The site considered here, on a heavy-metal-associated domain-containing protein from a Nitrososphaeria archaeon, posed a problem of mixed chemistry. Its helical face was rich in arginine and lysine, whose charged tips need polar partners or water, while their long stems can pack against nonpolar groups. The binder was an antibody Fv. All effects on binding were predicted from computer-built interfaces, and neither structures nor outcomes were measured.

Target sequence: MVEGKARGVFRILNMDCTSCTRAISRTLYKLDGVIDVSFNYISDKIYVEYDPEKVTMDDIKKAVKKIGFKIIEF

Starting design: VH: EVQLVESGGGLVQPGGSLRLSCAASGFTSKIKFLHWVRQAPGKGLEWVAYINTNGDLTYYADSVKGRFTISADTSKNTAYLQMNSLRAEDTAVYYCARELLAGSSLLDYFDYWGQGTLVTVSS VL: DIQMTQSPSSLSASVGDRVTITCRASQSIGNNLAWYQQKPGKAPKLLIYSASTLQSGVPSRFSGSRSGTDFTLTISSLQPEDFATYYCQQEDYYGATTFGQGTKVEIK

Predicted structure:
Amino acid sequence: MVEGKARGVFRILNMDCTSCTRAISRTLYKLDGVIDVSFNYISDKIYVEYDPEKVTMDDIKKAVKKIGFKIIEF
Amino acid sequence: EVQLVESGGGLVQPGGSLRLSCAASGFTSKIKFLHWVRQAPGKGLEWVAYINTNGDLTYYADSVKGRFTISADTSKNTAYLQMNSLRAEDTAVYYCARELLAGSSLLDYFDYWGQGTLVTVSS
Amino acid sequence: DIQMTQSPSSLSASVGDRVTITCRASQSIGNNLAWYQQKPGKAPKLLIYSASTLQSGVPSRFSGSRSGTDFTLTISSLQPEDFATYYCQQEDYYGATTFGQGTKVEIK
């Protein structure tokens, strides 16, 4: 674990549009403590680097659910 | 306190290029996105593009896709709008604006705007 | 795309009048609507966000409301400094933003 940083890996279950990764990434970058968001288009996985003192895995999941996506921890 | 200053506007011929800058000062960790919004003389507001402060997430209005490129230099707290293949209908005052950080809201409202910079596209 | 239809395009009013401006969204946007005031030669100023929440420093004579996809900005008693152009604005979750066409409020 990198000091002051944590990583979460998630899968998005209802990815059905080419612009969905933009909406999800935008939503996550609005959270204080999210450092980096990257996406594997083949596996529909999201990799989130974050400051665990500012944001939690549950906060990340809640934000994505609010905009209508189903998300699970990997 | 946040301050946004646009620069780089001027007169350019159709088909030409111009690069606008939006310099932010008083920046806090709460500024996540910067937007460009333009206003043609005597007309309404038209959203143009946004970029996040990391520079890796961008989005464009259909009217400018393929012609305009937004970028950022986080070390300078500055966003840029590279405008290529300019047309007469791109003539406008270009504002940069920041997103409002409103509690639990995840949707944008622009609580702070720069003074604007004028771009005139004329032969 | 979401279309915002703002009405009227202009109106004339006297100081003290109650002024009402309407925006209609082409589809449901929940409370995701803001109102801006713009005076000539100046950048827009945020008045109301989330349909009805007053921005800090904005006088209480301004209010916003929603009925379905119809949104209303009301100025309960128009003051001399309120003669300006007003815009509504929405954003979708993808970050695309749409403004209404604007309503110019002029002195009668």

Numbering ran sequentially along each chain. Binder residues are marked heavy or light, and all others belong to the target. Each candidate was derived from and compared with the reference, the best design so far.

## Candidate 1

Heavy S29N/H35E altered a CDR-H1 serine with no lasting target contact and a histidine that grazed R26. The variant behaved in the model as a compromised binder. No reliable pose emerged, so although a glutamate near R26 seemed complementary, the contacts offered no explanation.

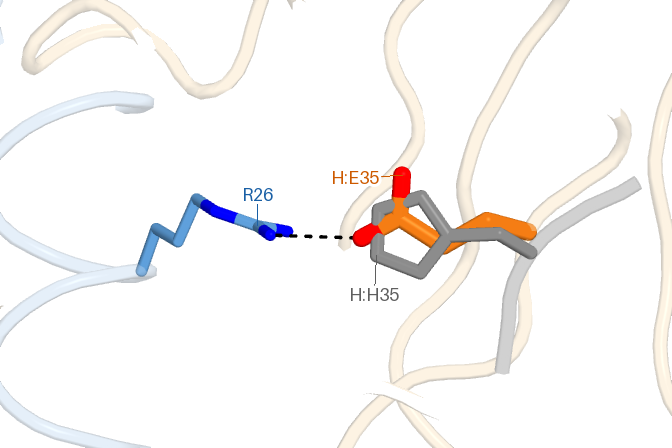
Heavy H35E near target R26, with the old side chain in gray, the new in orange and the target in blue. Throughout, dashed lines are the polar contacts of just the one model drawn; the description keeps to bonds found in a majority of the models.

## Candidate 2

Heavy T58D/S104Y replaced a CDR-H2 threonine at the fringe of R22 and a CDR-H3 serine that brushed K66. Together they made predicted binding weaker. The pose was uncertain; tyrosine may have been too bulky for the loop, but the aspartate could equally have been responsible.

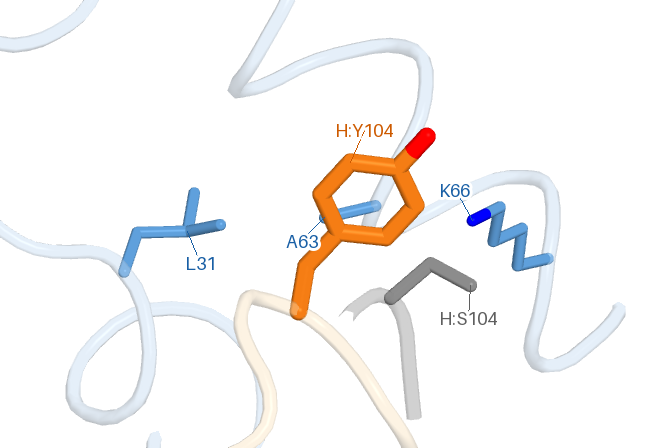
Heavy S104Y, laid onto the earlier pose, with target L31, A63 and K66.

## Candidate 3

Heavy N52L exchanged a CDR-H2 asparagine that only skimmed Y29. Given this substitution, the variant was expected to fall short of the reference in binding. It could not be placed dependably. The polar amide may have supported the loop in a way leucine could not.

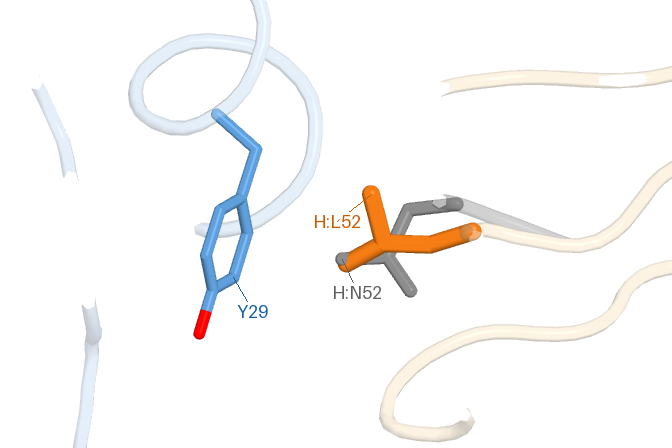
Heavy N52L beside target Y29.

## Candidate 4

Heavy F33L/Y50S changed a CDR-H1 phenylalanine lying against R26, Y29 and K30, and a CDR-H2 tyrosine resting on R26. The computed effect on binding was detrimental, and the binding mode was unresolved. Flat rings pack well against arginine, and losing either or both plausibly left R26 poorly enclosed.

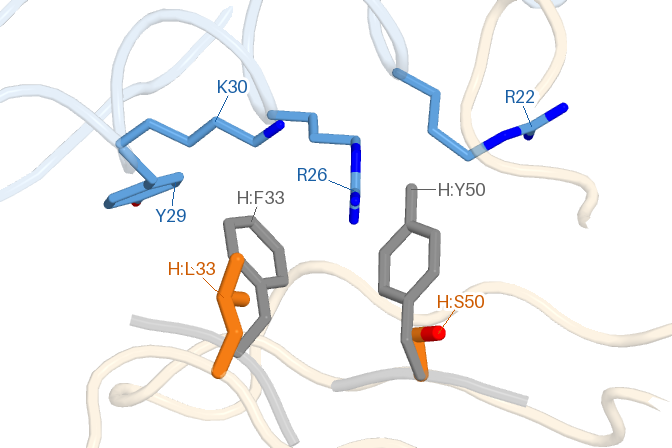
Heavy F33L/Y50S, laid onto the earlier pose, with target R22, R26, Y29 and K30.

## Candidate 5

Heavy Y59D/L107E put acids in place of a CDR-H2 tyrosine packed against R22 and a CDR-H3 leucine marginally touching K30. Were the binder to take on both, the predicted result would be a loss of binding. No credible pose was obtained. Nearby positive charge perhaps could not compensate for the lost packing surface.

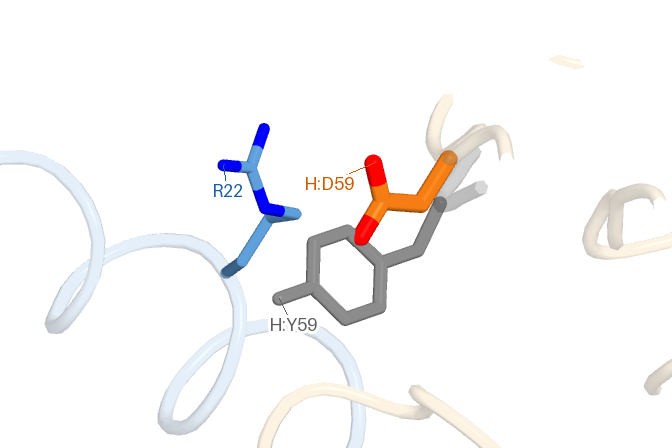
Heavy Y59D beside target R22.

## Candidate 6

Heavy L57Y concerned a CDR-H2 leucine nestled against R22, S25 and R26. The variant behaved as a poorer binder in the prediction. Its placement was doubtful, but a longer, rigid ring may not have fitted where the leucine met the helix.

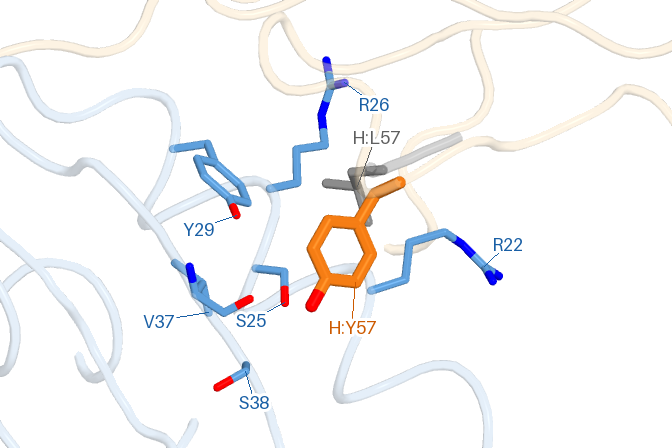
Heavy L57Y, laid onto the earlier pose, with target R22, S25, R26, Y29, V37 and S38.

## Candidate 7

Heavy S105R was combined with light Y93L. The CDR-H3 serine had no steady partner, and the CDR-L3 tyrosine lay against I67. The pair made predicted binding stronger, and this candidate became the reference.

Heavy R105 hydrogen-bonded to the K30 backbone and lay along K30, L31 and D32, while light L93 settled on A23. The pose shifted, bringing heavy L57 onto T21 and away from R26. Heavy S104 gained a hydrogen bond to D32, and the heavy T58 backbone one to R22. Heavy L106 lost its backbone bond to K30, and heavy D56 escaped the like charge of D36. Arginine's reach and the relieved repulsion may have helped, though neither substitution was tested alone.

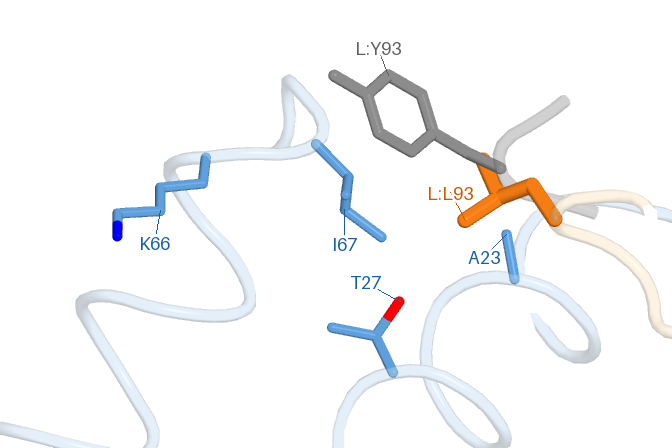
Light Y93L with target A23, T27, K66 and I67.

## Candidate 8

Heavy S104G was paired with light E91T. The serine had hydrogen-bonded to D32 and the G33 backbone, and the CDR-L3 glutamate had formed a salt bridge with R26. Given both changes, the variant was expected to surpass the reference in binding, and it was carried forward.

Heavy G104 only grazed Y29 and V34, and light T91 scarcely reached R26, so their contacts did not explain the gain. Glycine may have let CDR-H3 bend more comfortably, while heavy E99 still supplied R26 with a countercharge.

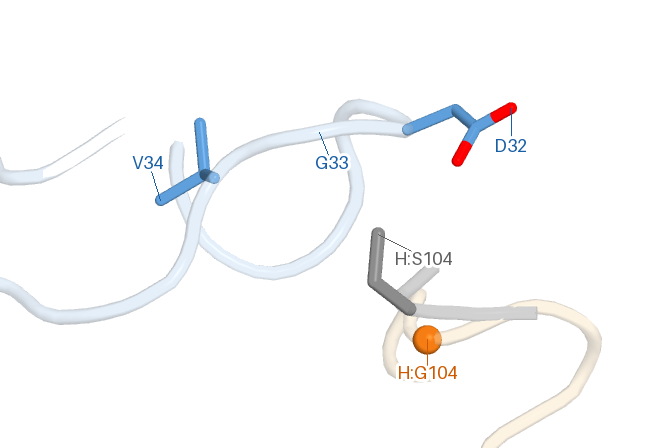
Heavy S104G with target D32, G33 and V34.

## Candidate 9

Heavy Y59F/L106W altered the tyrosine on R22 and a CDR-H3 leucine that now packed against Y29 and K30, with a main-chain hydrogen bond to Y29. The modelled effect on binding was strongly detrimental. Heavy F59 still covered R22, and heavy W106 kept the Y29 interactions but no longer met K30. The indole may have fitted poorly, or the tyrosine hydroxyl, also absent from heavy Y59D, may have mattered.

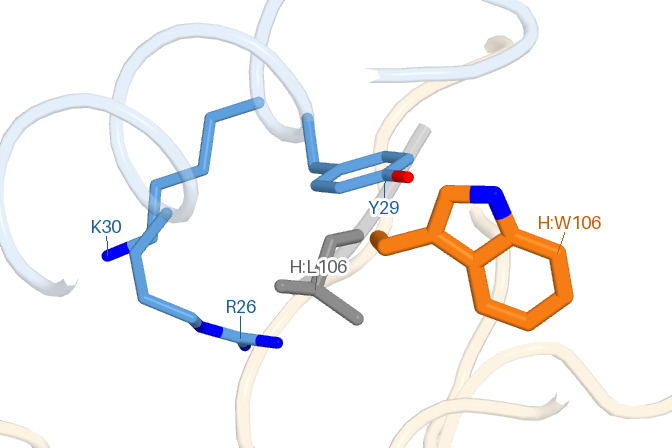
Heavy L106W with target R26, Y29 and K30.

## Candidate 10

Heavy Y50Q/D56I replaced CDR-H2 residues that were by now peripheral, the tyrosine brushing R22 and R26, the aspartate S38, F39 and Y41. Were the binder to adopt them, a large loss of binding would be expected.

Heavy Q50 hydrogen-bonded to R26, heavy I56 packed on Y41, and light L93 reached I67. However, heavy R105 lost its bond to the K30 backbone and light Y94 left R22. The new contacts apparently did not make up for disturbances elsewhere.

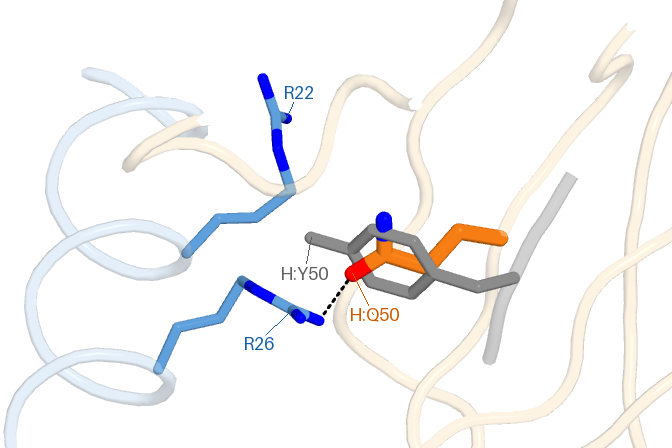
Heavy Y50Q with target R22 and R26.

## Candidate 11

Heavy F33H changed the ring seated against R26 and Y29. The variant behaved as a severely compromised binder in the model and had no trustworthy pose. Histidine is smaller and more polar; taken with the earlier leucine variant, this suggested a need for a full, nonpolar aromatic face.

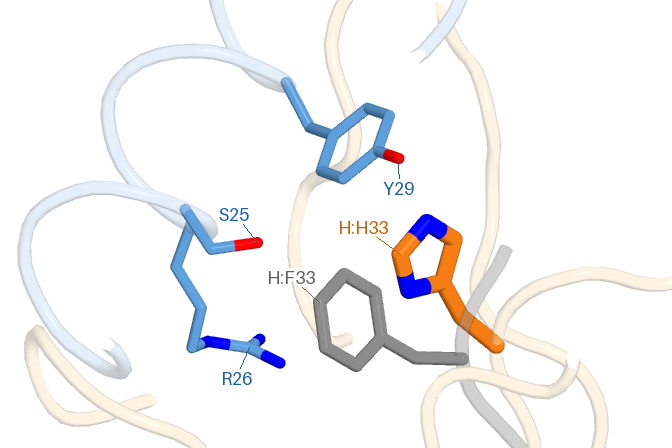
Heavy F33H, laid onto the earlier pose, with target S25, R26 and Y29.

## Candidate 12

Heavy E99D/R105I shortened the CDR-H3 glutamate paired with R26 and replaced the arginine that lay on K30 and D32 and bonded to the K30 backbone. These substitutions made predicted binding far weaker, leaving the pose undetermined. Aspartate may not have reached R26, and isoleucine's side chain cannot donate a hydrogen bond; either could have contributed.

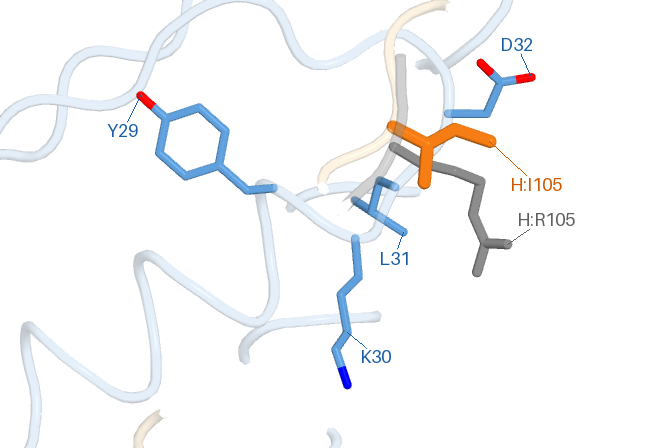
Heavy R105I with target Y29, K30, L31 and D32.

## Candidate 13

Heavy G104V was joined by light Y94A. The glycine had skimmed Y29 and V34, whereas the CDR-L3 tyrosine covered S19, R22 and A23. Given this pair, the variant was expected to bind far less well than the reference. No convincing complex formed in the model. Alanine probably left the helix uncovered, and valine, like tyrosine before it, may have crowded CDR-H3.

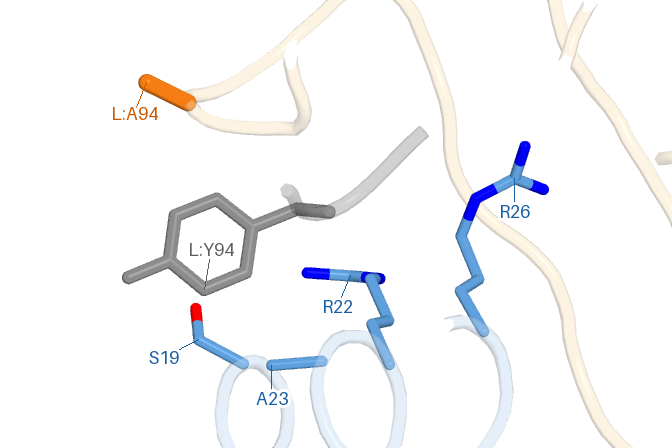
Light Y94A, laid onto the earlier pose, with target S19, R22, A23 and R26.

## Candidate 14

Heavy T58K and light Y94K replaced the threonine whose backbone bonded to R22 and the tyrosine spanning S19, R22 and A23. Their predicted effect on binding was highly unfavorable, with no well-defined pose. Lysines near R22 could have been repelled, but the earlier aspartate and alanine variants at these positions also fared poorly, so losing the original side chains may have mattered more than charge.

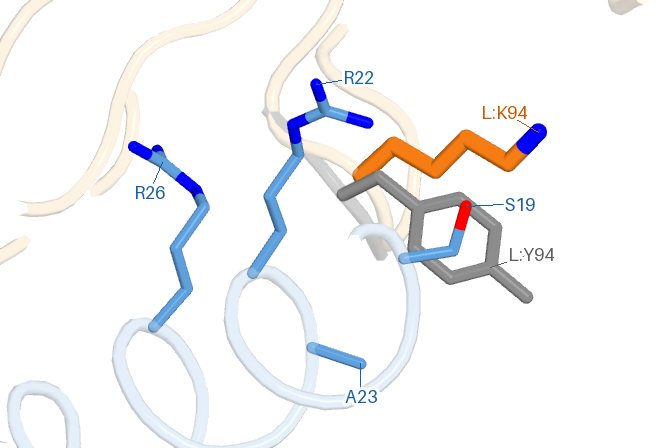
Light Y94K, laid onto the earlier pose, with target S19, R22, A23 and R26.

## Candidate 15

Heavy L100R changed a CDR-H3 leucine with no persistent target contact. Were the binder to take it on, the predicted result would be an improvement in binding, and so it became the reference.

The arginine made no steady contact either. Instead, heavy D56 gained a hydrogen bond to the F39 backbone, heavy L101 packed against Y29, and light L93 met I67. The benefit was presumably indirect, perhaps arising from loop conformation.

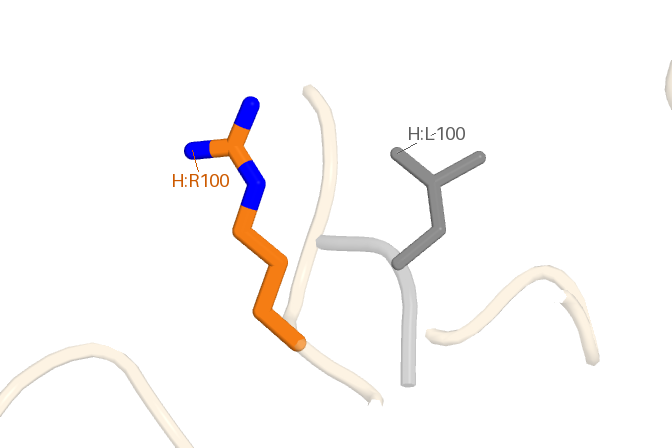
Heavy L100R, with the old binder laid onto the new pose and no target residue close enough to draw.

## Candidate 16

Heavy L101F enlarged the CDR-H3 leucine resting on Y29. The variant behaved as a weaker binder in the prediction and was not retained. Phenylalanine still met Y29 and heavy L106 regained K30, but heavy D56 lost its bond to F39 and light Y94 its packing on R22. The ring may have nudged the binder out of register.

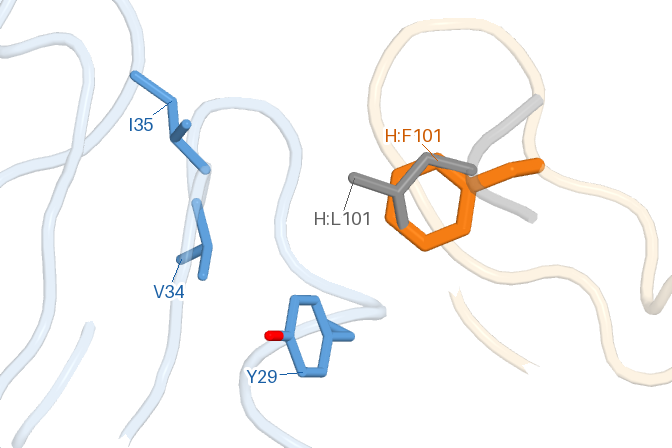
Heavy L101F with target Y29, V34 and I35.

## The resulting design

Candidate 15 was best overall, carrying heavy L100R/S104G/S105R and light E91T/Y93L. It had a confidently modelled interface and was predicted to bind far better than the starting design.

Final design: VH: EVQLVESGGGLVQPGGSLRLSCAASGFTSKIKFLHWVRQAPGKGLEWVAYINTNGDLTYYADSVKGRFTISADTSKNTAYLQMNSLRAEDTAVYYCARERLAGGRLLDYFDYWGQGTLVTVSS VL: DIQMTQSPSSLSASVGDRVTITCRASQSIGNNLAWYQQKPGKAPKLLIYSASTLQSGVPSRFSGSRSGTDFTLTISSLQPEDFATYYCQQTDLYGATTFGQGTKVEIK

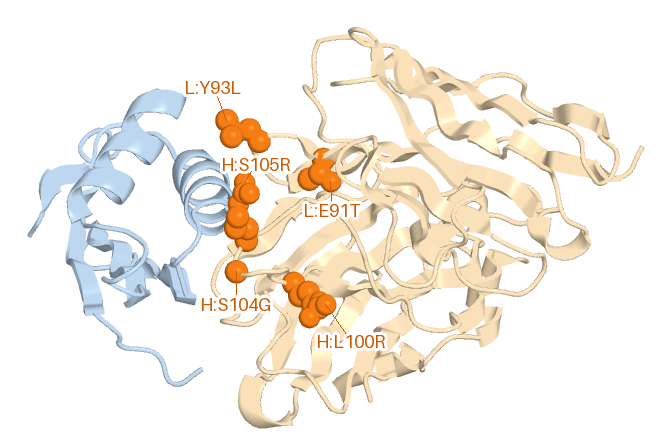
The final complex, with the target pale blue, the binder pale orange and the substituted side chains as orange spheres.

The predictions favored nonpolar packing along the helix, with polar groups at specific points. Heavy F33 supplied an aromatic face to R26 and Y29, while heavy L101 and L106 met Y29 with moderately sized aliphatic side chains. Heavy L57, heavy Y59 and light Y94 packed around R22, and light L93 covered A23 and I67. Acidic heavy E99 paired with R26, and heavy D108 with both R26 and K30. Target backbone offered further hydrogen bonds, to heavy R105 at K30, heavy L106 at Y29, heavy K32 at I35 and heavy D56 at F39. Away from the close packing, arginine was preferred at heavy 100, and glycine appeared suitable at heavy 104.

The predictions disfavored enlarging heavy L57 or L101 into aromatics and replacing heavy F33 with histidine. Paired substitutions argued less directly against bulk at heavy 104 and 106, against removing the tyrosines at heavy 50, heavy 59 and light 94, and against adding acids merely because the target surface was basic.